# Side-chain changes in a nanobody designed against ribosomal protein uL18c

The target was the large ribosomal subunit protein uL18c from Ochrophyta.

Target sequence: MKTIKGTPNRPRLVIFRSHRHFYAQVIDDQNARTLFSCSTLDPIIRTKLSSGQNCDAAKIVGKELGSILIKNNLDQVVFDRKFKPFHGRIAAFADGAREAGLNF

Starting nanobody sequence: EVQLVESGGGLVQPGGSLRLSCVGSGRSLENYRTGWYRQAPGQEPEFLARIRSDGSTGYADSVKGRFTISRDLAKSTVYLQMDYLKPEDTAVYYCNANDLARYKLAWGQGTQVTVSS

The two are predicted to dock like this:
Amino acid sequence: MKTIKGTPNRPRLVIFRSHRHFYAQVIDDQNARTLFSCSTLDPIIRTKLSSGQNCDAAKIVGKELGSILIKNNLDQVVFDRKFKPFHGRIAAFADGAREAGLNF
Amino acid sequence: EVQLVESGGGLVQPGGSLRLSCVGSGRSLENYRTGWYRQAPGQEPEFLARIRSDGSTGYADSVKGRFTISRDLAKSTVYLQMDYLKPEDTAVYYCNANDLARYKLAWGQGTQVTVSS
Repeated sequence: MKTIKGTPNRPRLVIFRSHRHFYAQVIDDQNARTLFSCSTLDPIIRTKLSSGQNCDAAKIVGKELGSILIKNNLDQVVFDRKFKPFHGRIAAFADGAREAGLNF
Repeated sequence: EVQLVESGGGLVQPGGSLRLSCVGSGRSLENYRTGWYRQAPGQEPEFLARIRSDGSTGYADSVKGRFTISRDLAKSTVYLQMDYLKPEDTAVYYCNANDLARYKLAWGQGTQVTVSS
């Protein structure tokens, strides 16, 4: 079974969702640790949300996480969507991350 | 922790060139991601260029074709060659470095670049 792995210059970007929230993590596979994370639970993100718009929330998370990565000179990631379809919230997240300057 | 010192700023006429240097103290930059940013008074900091640990580069669209980032690992130095300078390029220029293992960001203190006739 093949797994998606990042490198130090292209860490792995992983997303997942619960019933009410959208989460994203940036993983350093070489050292088996999470470098950055961002979610709709974060207080800074919550101030930017409008009610009832799940794709808007995903886009804000993508843009915020992308901005953090750009500040750290990390403009390249390997996007690991783990067989999730590329539409809806996942597409909105990707759009936000790319608006911030990420390449994947 | 790496310490960074920028130099090479100054006053230059429009159309002129400057080369900025960013010296890292005591450590090889081989395992670092490094970049150049600038901030004009009253404005947000702006990303300009980066050089990744593998030597590949990236540039902001606003400076592509005019600015070139490079490095000399033996001298622990990152350079920013700036050509065709415009008054809009007036700012304090900063370098930063982020090591791959700790993801801890270090910034220099900045060097002033002024483009004026």

All structures and effects on binding were computed rather than measured.

## 1. R33S+T34S

The first candidate replaced the binder's Arg33 and Thr34, in CDR1, with serines. Neither had assignable contacts, because the starting nanobody could not be placed reliably on the target. With R33S+T34S in place, the binder was predicted to far outbind the starting design.

Ser33 packed against target Asn73 and formed hydrogen bonds involving the backbones of both residues, while Ser34 only grazed Asn73. Removing the long arginine may have let the loop approach, although neither change was tested alone. This candidate became the parent sequence.

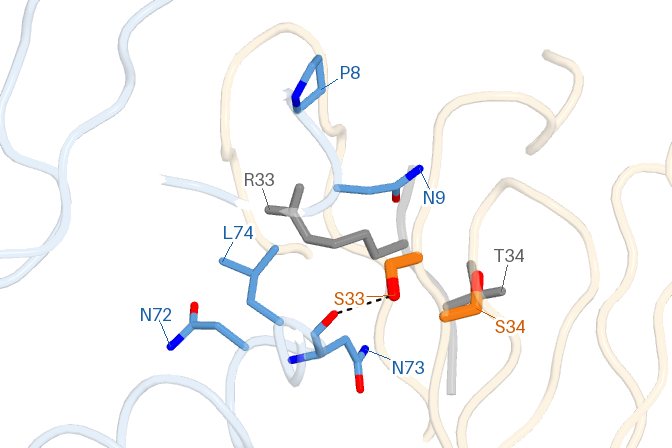
R33S+T34S near target Asn72, Asn73 and Leu74, with old side chains in gray, new ones in orange and target residues in blue. These views use one predicted model apiece and draw its polar contacts as dashes; the text follows the consensus of the predictions, so the two can differ.

## 2. R50Y

The binder's Arg50, in CDR2, packed against target Asp75 and formed a salt bridge with it. The model output for R50Y indicated severely impaired binding.

No reliable complex emerged. Tyrosine carries no positive charge, so losing the ion pair was a likely cause, and Arg50 was retained.

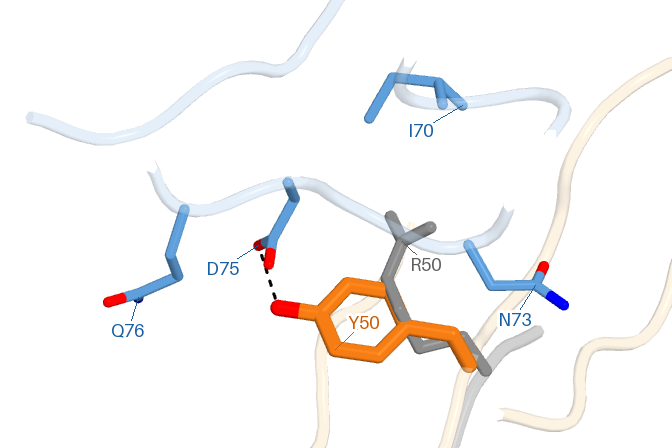
R50Y with target Ile70, Asn73, Asp75 and Gln76.

## 3. R52H

A second CDR2 arginine, Arg52, also formed a salt bridge with target Asp75. In the prediction, R52H appeared to impair binding.

His52 hydrogen-bonded to Asp75 and rested against target Gln76. Binder Arg50 gained hydrogen bonds to target Ile70 and Asn73, while binder Tyr37 lost its contacts with target Lys71. A shorter, mostly neutral histidine probably could not replace the charge pairing, and the change was discarded.

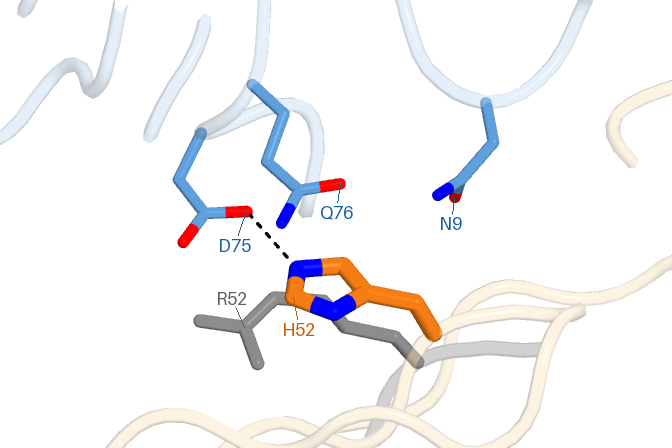
R52H with target Asn9, Asp75 and Gln76.

## 4. N96K+L105S

In the binder's CDR3, Asn96 hydrogen-bonded to target Asn73 and the backbone of target Lys71, while Leu105 lay against target Asn72. The computed affinity conferred by N96K+L105S trailed that of the parent sequence by a wide margin.

The candidate had no dependable binding mode and was dropped. Lysine may have been too long for the asparagine's hydrogen bonds, or serine too small for the leucine's packing, but the effects could not be separated.

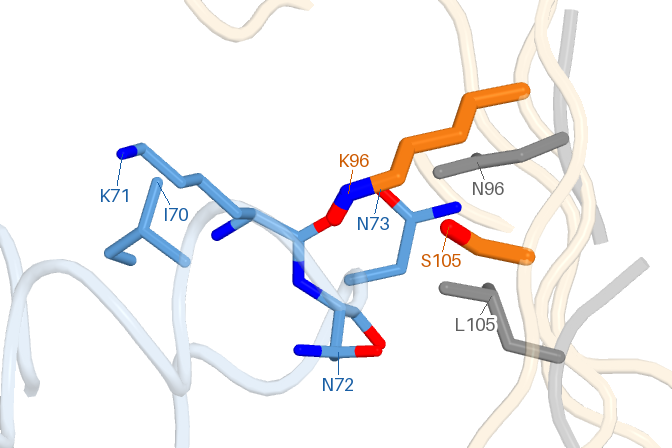
N96K+L105S with target Ile70, Lys71, Asn72 and Asn73.

## 5. N98I

Asn98, in CDR3, made a hydrogen bond to the backbone of target Asn72. The N98I variant's affinity was estimated to be higher than that of the parent sequence.

Ile98 exchanged that bond for packing against target Asn73 and Leu74. Binder Ser33, Ser34 and Arg50 gained hydrogen bonds to Asn73, whereas binder Tyr37 lost those to target Lys71 and Asn73. A branched, nonpolar side chain plausibly suited the surface beside Leu74 better than an amide did. N98I was carried forward.

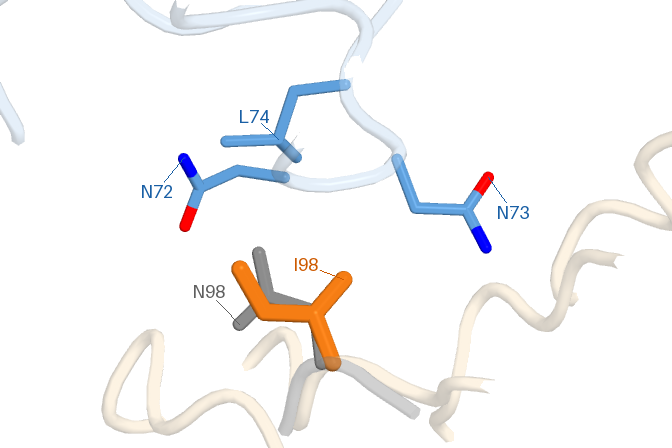
N98I with target Asn72, Asn73 and Leu74.

## 6. L105F

This candidate placed an aromatic ring at binder position 105, where leucine packed against target Asn72. With L105F, the modelled hold on the target loosened greatly.

Phe105 still lay against Asn72, but the backbone of binder Ala101 lost its hydrogen bond to target Asn31. The larger ring may have displaced CDR3, although the contacts hardly explained so large an effect. Leu105 was kept.

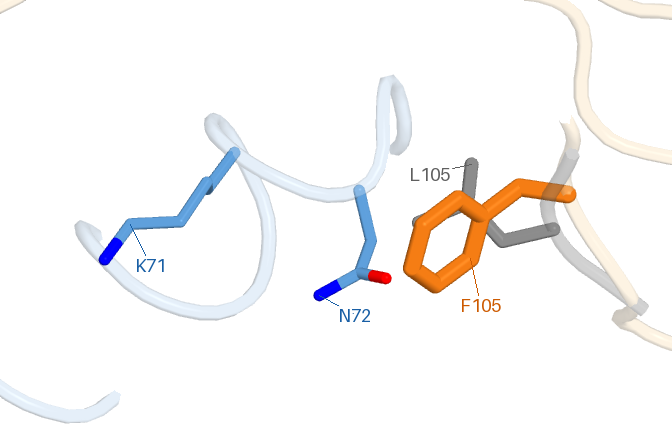
L105F with target Lys71 and Asn72.

## 7. Y103N

Tyr103, in CDR3, packed against target Pro8, Asp28, Leu35 and Leu74 and hydrogen-bonded to the Pro8 backbone. With Y103N in place, the binder was predicted to fall far short of the parent sequence.

It could no longer be positioned with confidence. Asparagine can form hydrogen bonds, but presumably lacked the reach and broad surface with which the ring joined several target segments. The tyrosine stayed.

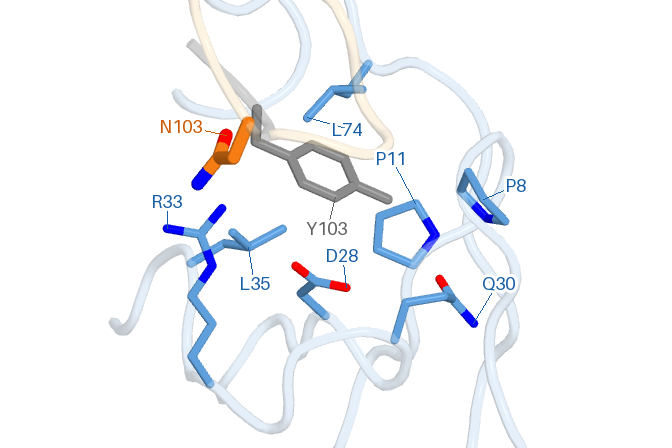
Y103N overlaid on the parent's pose, with target Pro8, Asp28, Leu35 and Leu74.

## 8. R52K+L105W

Binder Arg52 paired with target Asp75 and now also touched target Gln76, while binder Leu105 contacted target Asn72. For R52K+L105W, the model returned greatly impaired binding.

No credible pose was found, and neither change was adopted. Lysine preserves the charge but not arginine's flat hydrogen-bonding group, and tryptophan is bulkier than the phenylalanine already tried. Either could have been responsible.

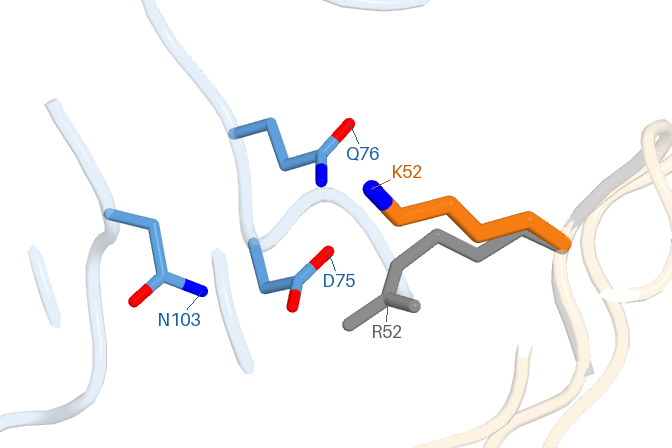
R52K overlaid on the parent's pose, with target Asp75, Gln76 and Asn103.

## 9. S34E

The binder's Ser34 hydrogen-bonded to target Asn73 through its own backbone. S34E appeared to have essentially no effect on predicted binding.

Glu34 kept that bond, and binder Ile98 gained packing against target Asn72. A main-chain contact probably explained why a longer, charged side chain was tolerated. The parent sequence retained serine.

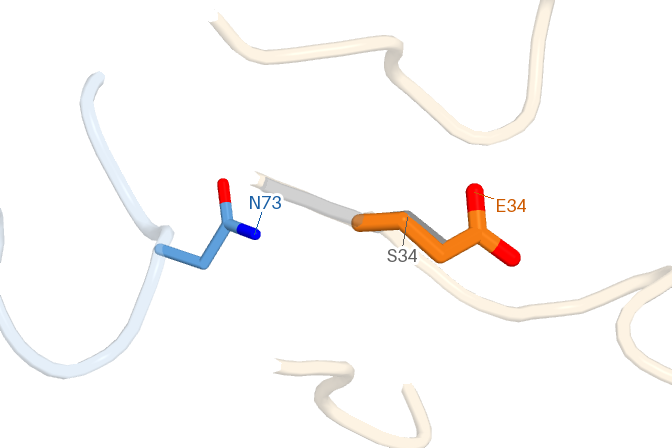
S34E with target Asn73.

## 10. G35Y+L100H

Gly35, in CDR1, made only marginal contact with target Asn73, and Leu100, in CDR3, packed against target Asn9. The expected affinity conferred by G35Y+L100H lay far below that of the parent sequence.

The binding geometry became uncertain, and the pair was set aside. Tyrosine may have crowded the interface, or the more polar histidine may have packed less well than leucine.

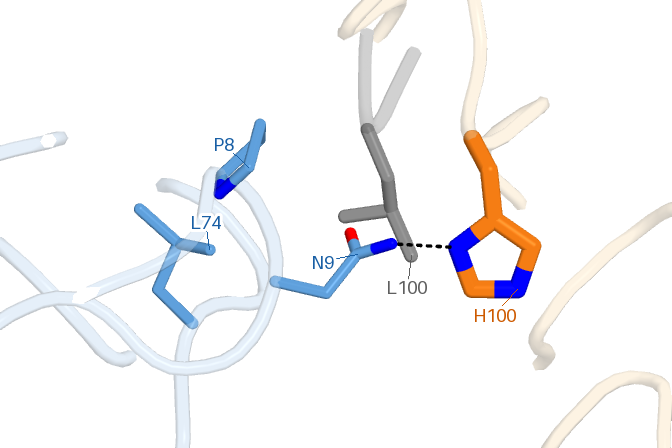
L100H with target Pro8, Asn9 and Leu74.

## 11. R102I+Y103R

The backbone of binder Arg102 hydrogen-bonded to target Arg33, and the adjacent Tyr103 sat against target Pro8, Asp28, Leu35 and Leu74. The R102I+Y103R variant's affinity was estimated to be much lower than that of the parent sequence.

No trustworthy complex resulted, and the candidate was rejected. Arg103 might in principle have paired with Asp28, but its charge probably suited the proline and leucines poorly. Losing the ring would explain both this result and Y103N, although R102I may have contributed.

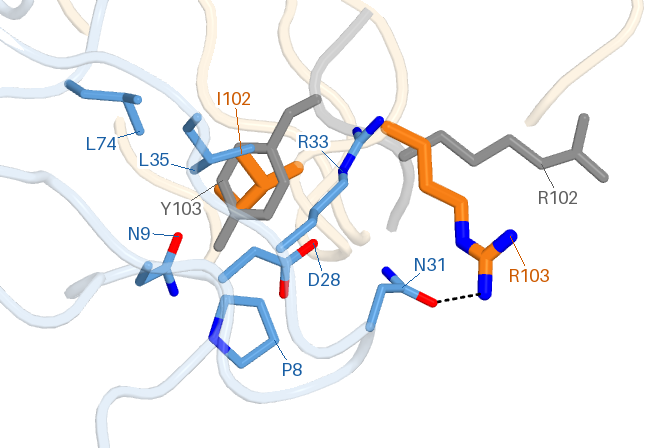
R102I+Y103R with target Pro8, Asp28, Arg33, Leu35 and Leu74.

## 12. G35Y

Here the binder's Gly35, which brushed target Asn73, was changed alone. With G35Y, the binder's predicted hold on the target loosened sharply.

The model could not settle on a pose. Tyrosine was therefore damaging without L100H, probably because there was little room beside Asn73, while the effect of L100H itself remained unknown. Glycine was retained.

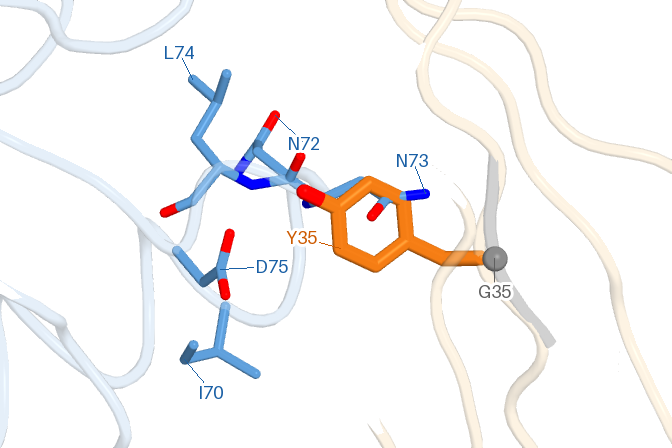
G35Y overlaid on the parent's pose, with target Ile70, Asn73 and Asp75.

## 13. G35L+A101Y

This candidate altered binder Gly35, beside target Asn73, and Ala101 of CDR3, whose backbone hydrogen-bonded to target Asn31. With G35L+A101Y in place, the modelled binder greatly underperformed the parent sequence.

Leu35 packed against Asn73, and the Tyr101 backbone bonded to target Arg33 instead. Binder Ile98 gained contact with target Asn72, but binder Ser33 and Ser34 each lost a hydrogen bond to Asn73, and binder Tyr37 lost one to target Ile70. Bulk at position 35 may have disrupted these bonds, though Tyr101 could have shared the blame. Neither change was kept.

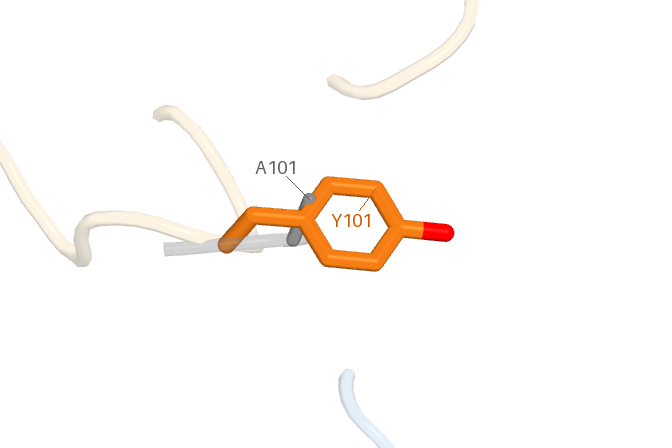
A101Y, with no target residue near enough to be drawn.

## 14. S33D+A101T

Binder Ser33 engaged target Asn73 through backbone and side-chain hydrogen bonds, and the backbone of binder Ala101 bonded to target Asn31. The model output for S33D+A101T showed much weaker binding.

The candidate lacked a reliable placement and was discarded. A negative charge near the Asn73 backbone carbonyl could have been unfavorable, or the branched threonine could have distorted CDR3.

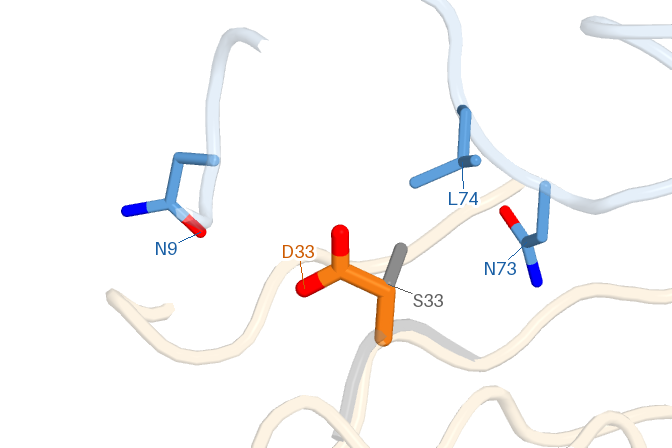
S33D overlaid on the parent's pose, with target Asn9, Asn73 and Leu74.

## 15. S33N

The binder's Ser33, hydrogen-bonded to target Asn73, was next replaced by a neutral amide. S33N appeared to improve computed binding.

Asn33 kept the hydrogen bond to the Asn73 backbone and packed against that residue, giving up serine's other bonds. Binder Arg50 gained a hydrogen bond to the backbone of target Ile70, while binder Ser34 lost its bond to Asn73. A closer fit may have outweighed the lost bonds. S33N entered the parent sequence.

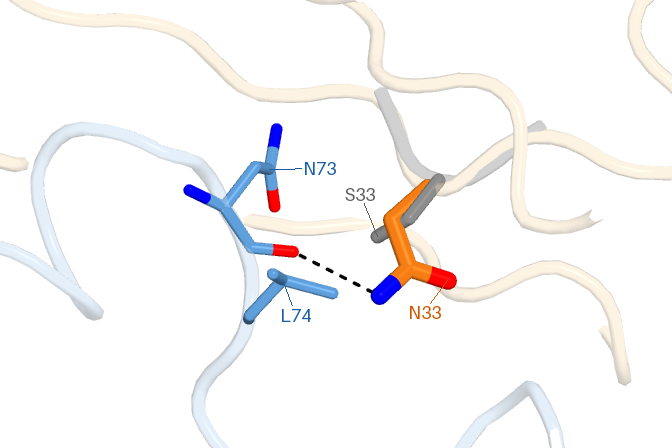
S33N with target Asn73 and Leu74.

## 16. A101Q+L105F

In CDR3, the Ala101 backbone still bonded to target Asn31, and Leu105 rested on target Asn72. The predicted affinity conferred by A101Q+L105F trailed that of the parent sequence.

Gln101 and Phe105 only skimmed their respective partners. The Asn31 bond had also disappeared with L105F alone, suggesting that the ring again shifted the loop, but the glutamine's role was unresolved. The pair was not adopted.

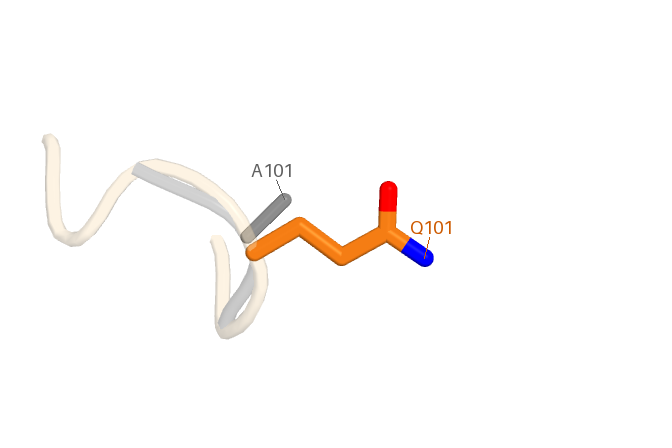
A101Q, with no target residue within drawing distance.

## The final design and the target's preferences

The best design was candidate 15, which differed from the start by R33N+T34S+N98I. It was predicted to bind far better than the starting nanobody, with a confidently modelled interface.

Final sequence: EVQLVESGGGLVQPGGSLRLSCVGSGRSLENYNSGWYRQAPGQEPEFLARIRSDGSTGYADSVKGRFTISRDLAKSTVYLQMDYLKPEDTAVYYCNAIDLARYKLAWGQGTQVTVSS

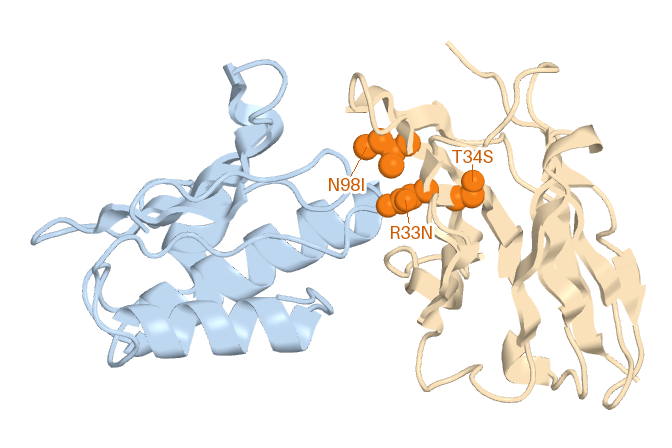
The final complex, with the target in pale blue, the binder in pale orange and side chains that differ from the start as orange spheres.

The predictions favored a binder that enclosed the target stretch from Ile70 to Gln76, centered on Asn73. On the binder, this meant a compact, neutral polar residue at position 33, preferably asparagine, a nonpolar isoleucine at 98, and arginines at 50 and 52 to pair with target Asp75. Binder Tyr103 supplied an aromatic surface for target Pro8, Leu35 and Leu74, supported by hydrogen bonds from binder Asn96 and packing from binder Leu100 and Leu105. The framework residues Tyr37, Glu44 and Phe47 contacted target Ile70 or Lys71 but were never varied.

Binder position 34 accepted either serine or glutamate. Elsewhere, the predictions favored avoiding bulk in place of Gly35, aromatic rings at 105, and the loss of either CDR2 arginine or the Tyr103 ring. Larger residues at 101 were tried only in pairs, all unfavorable, so alanine remained the cautious choice there.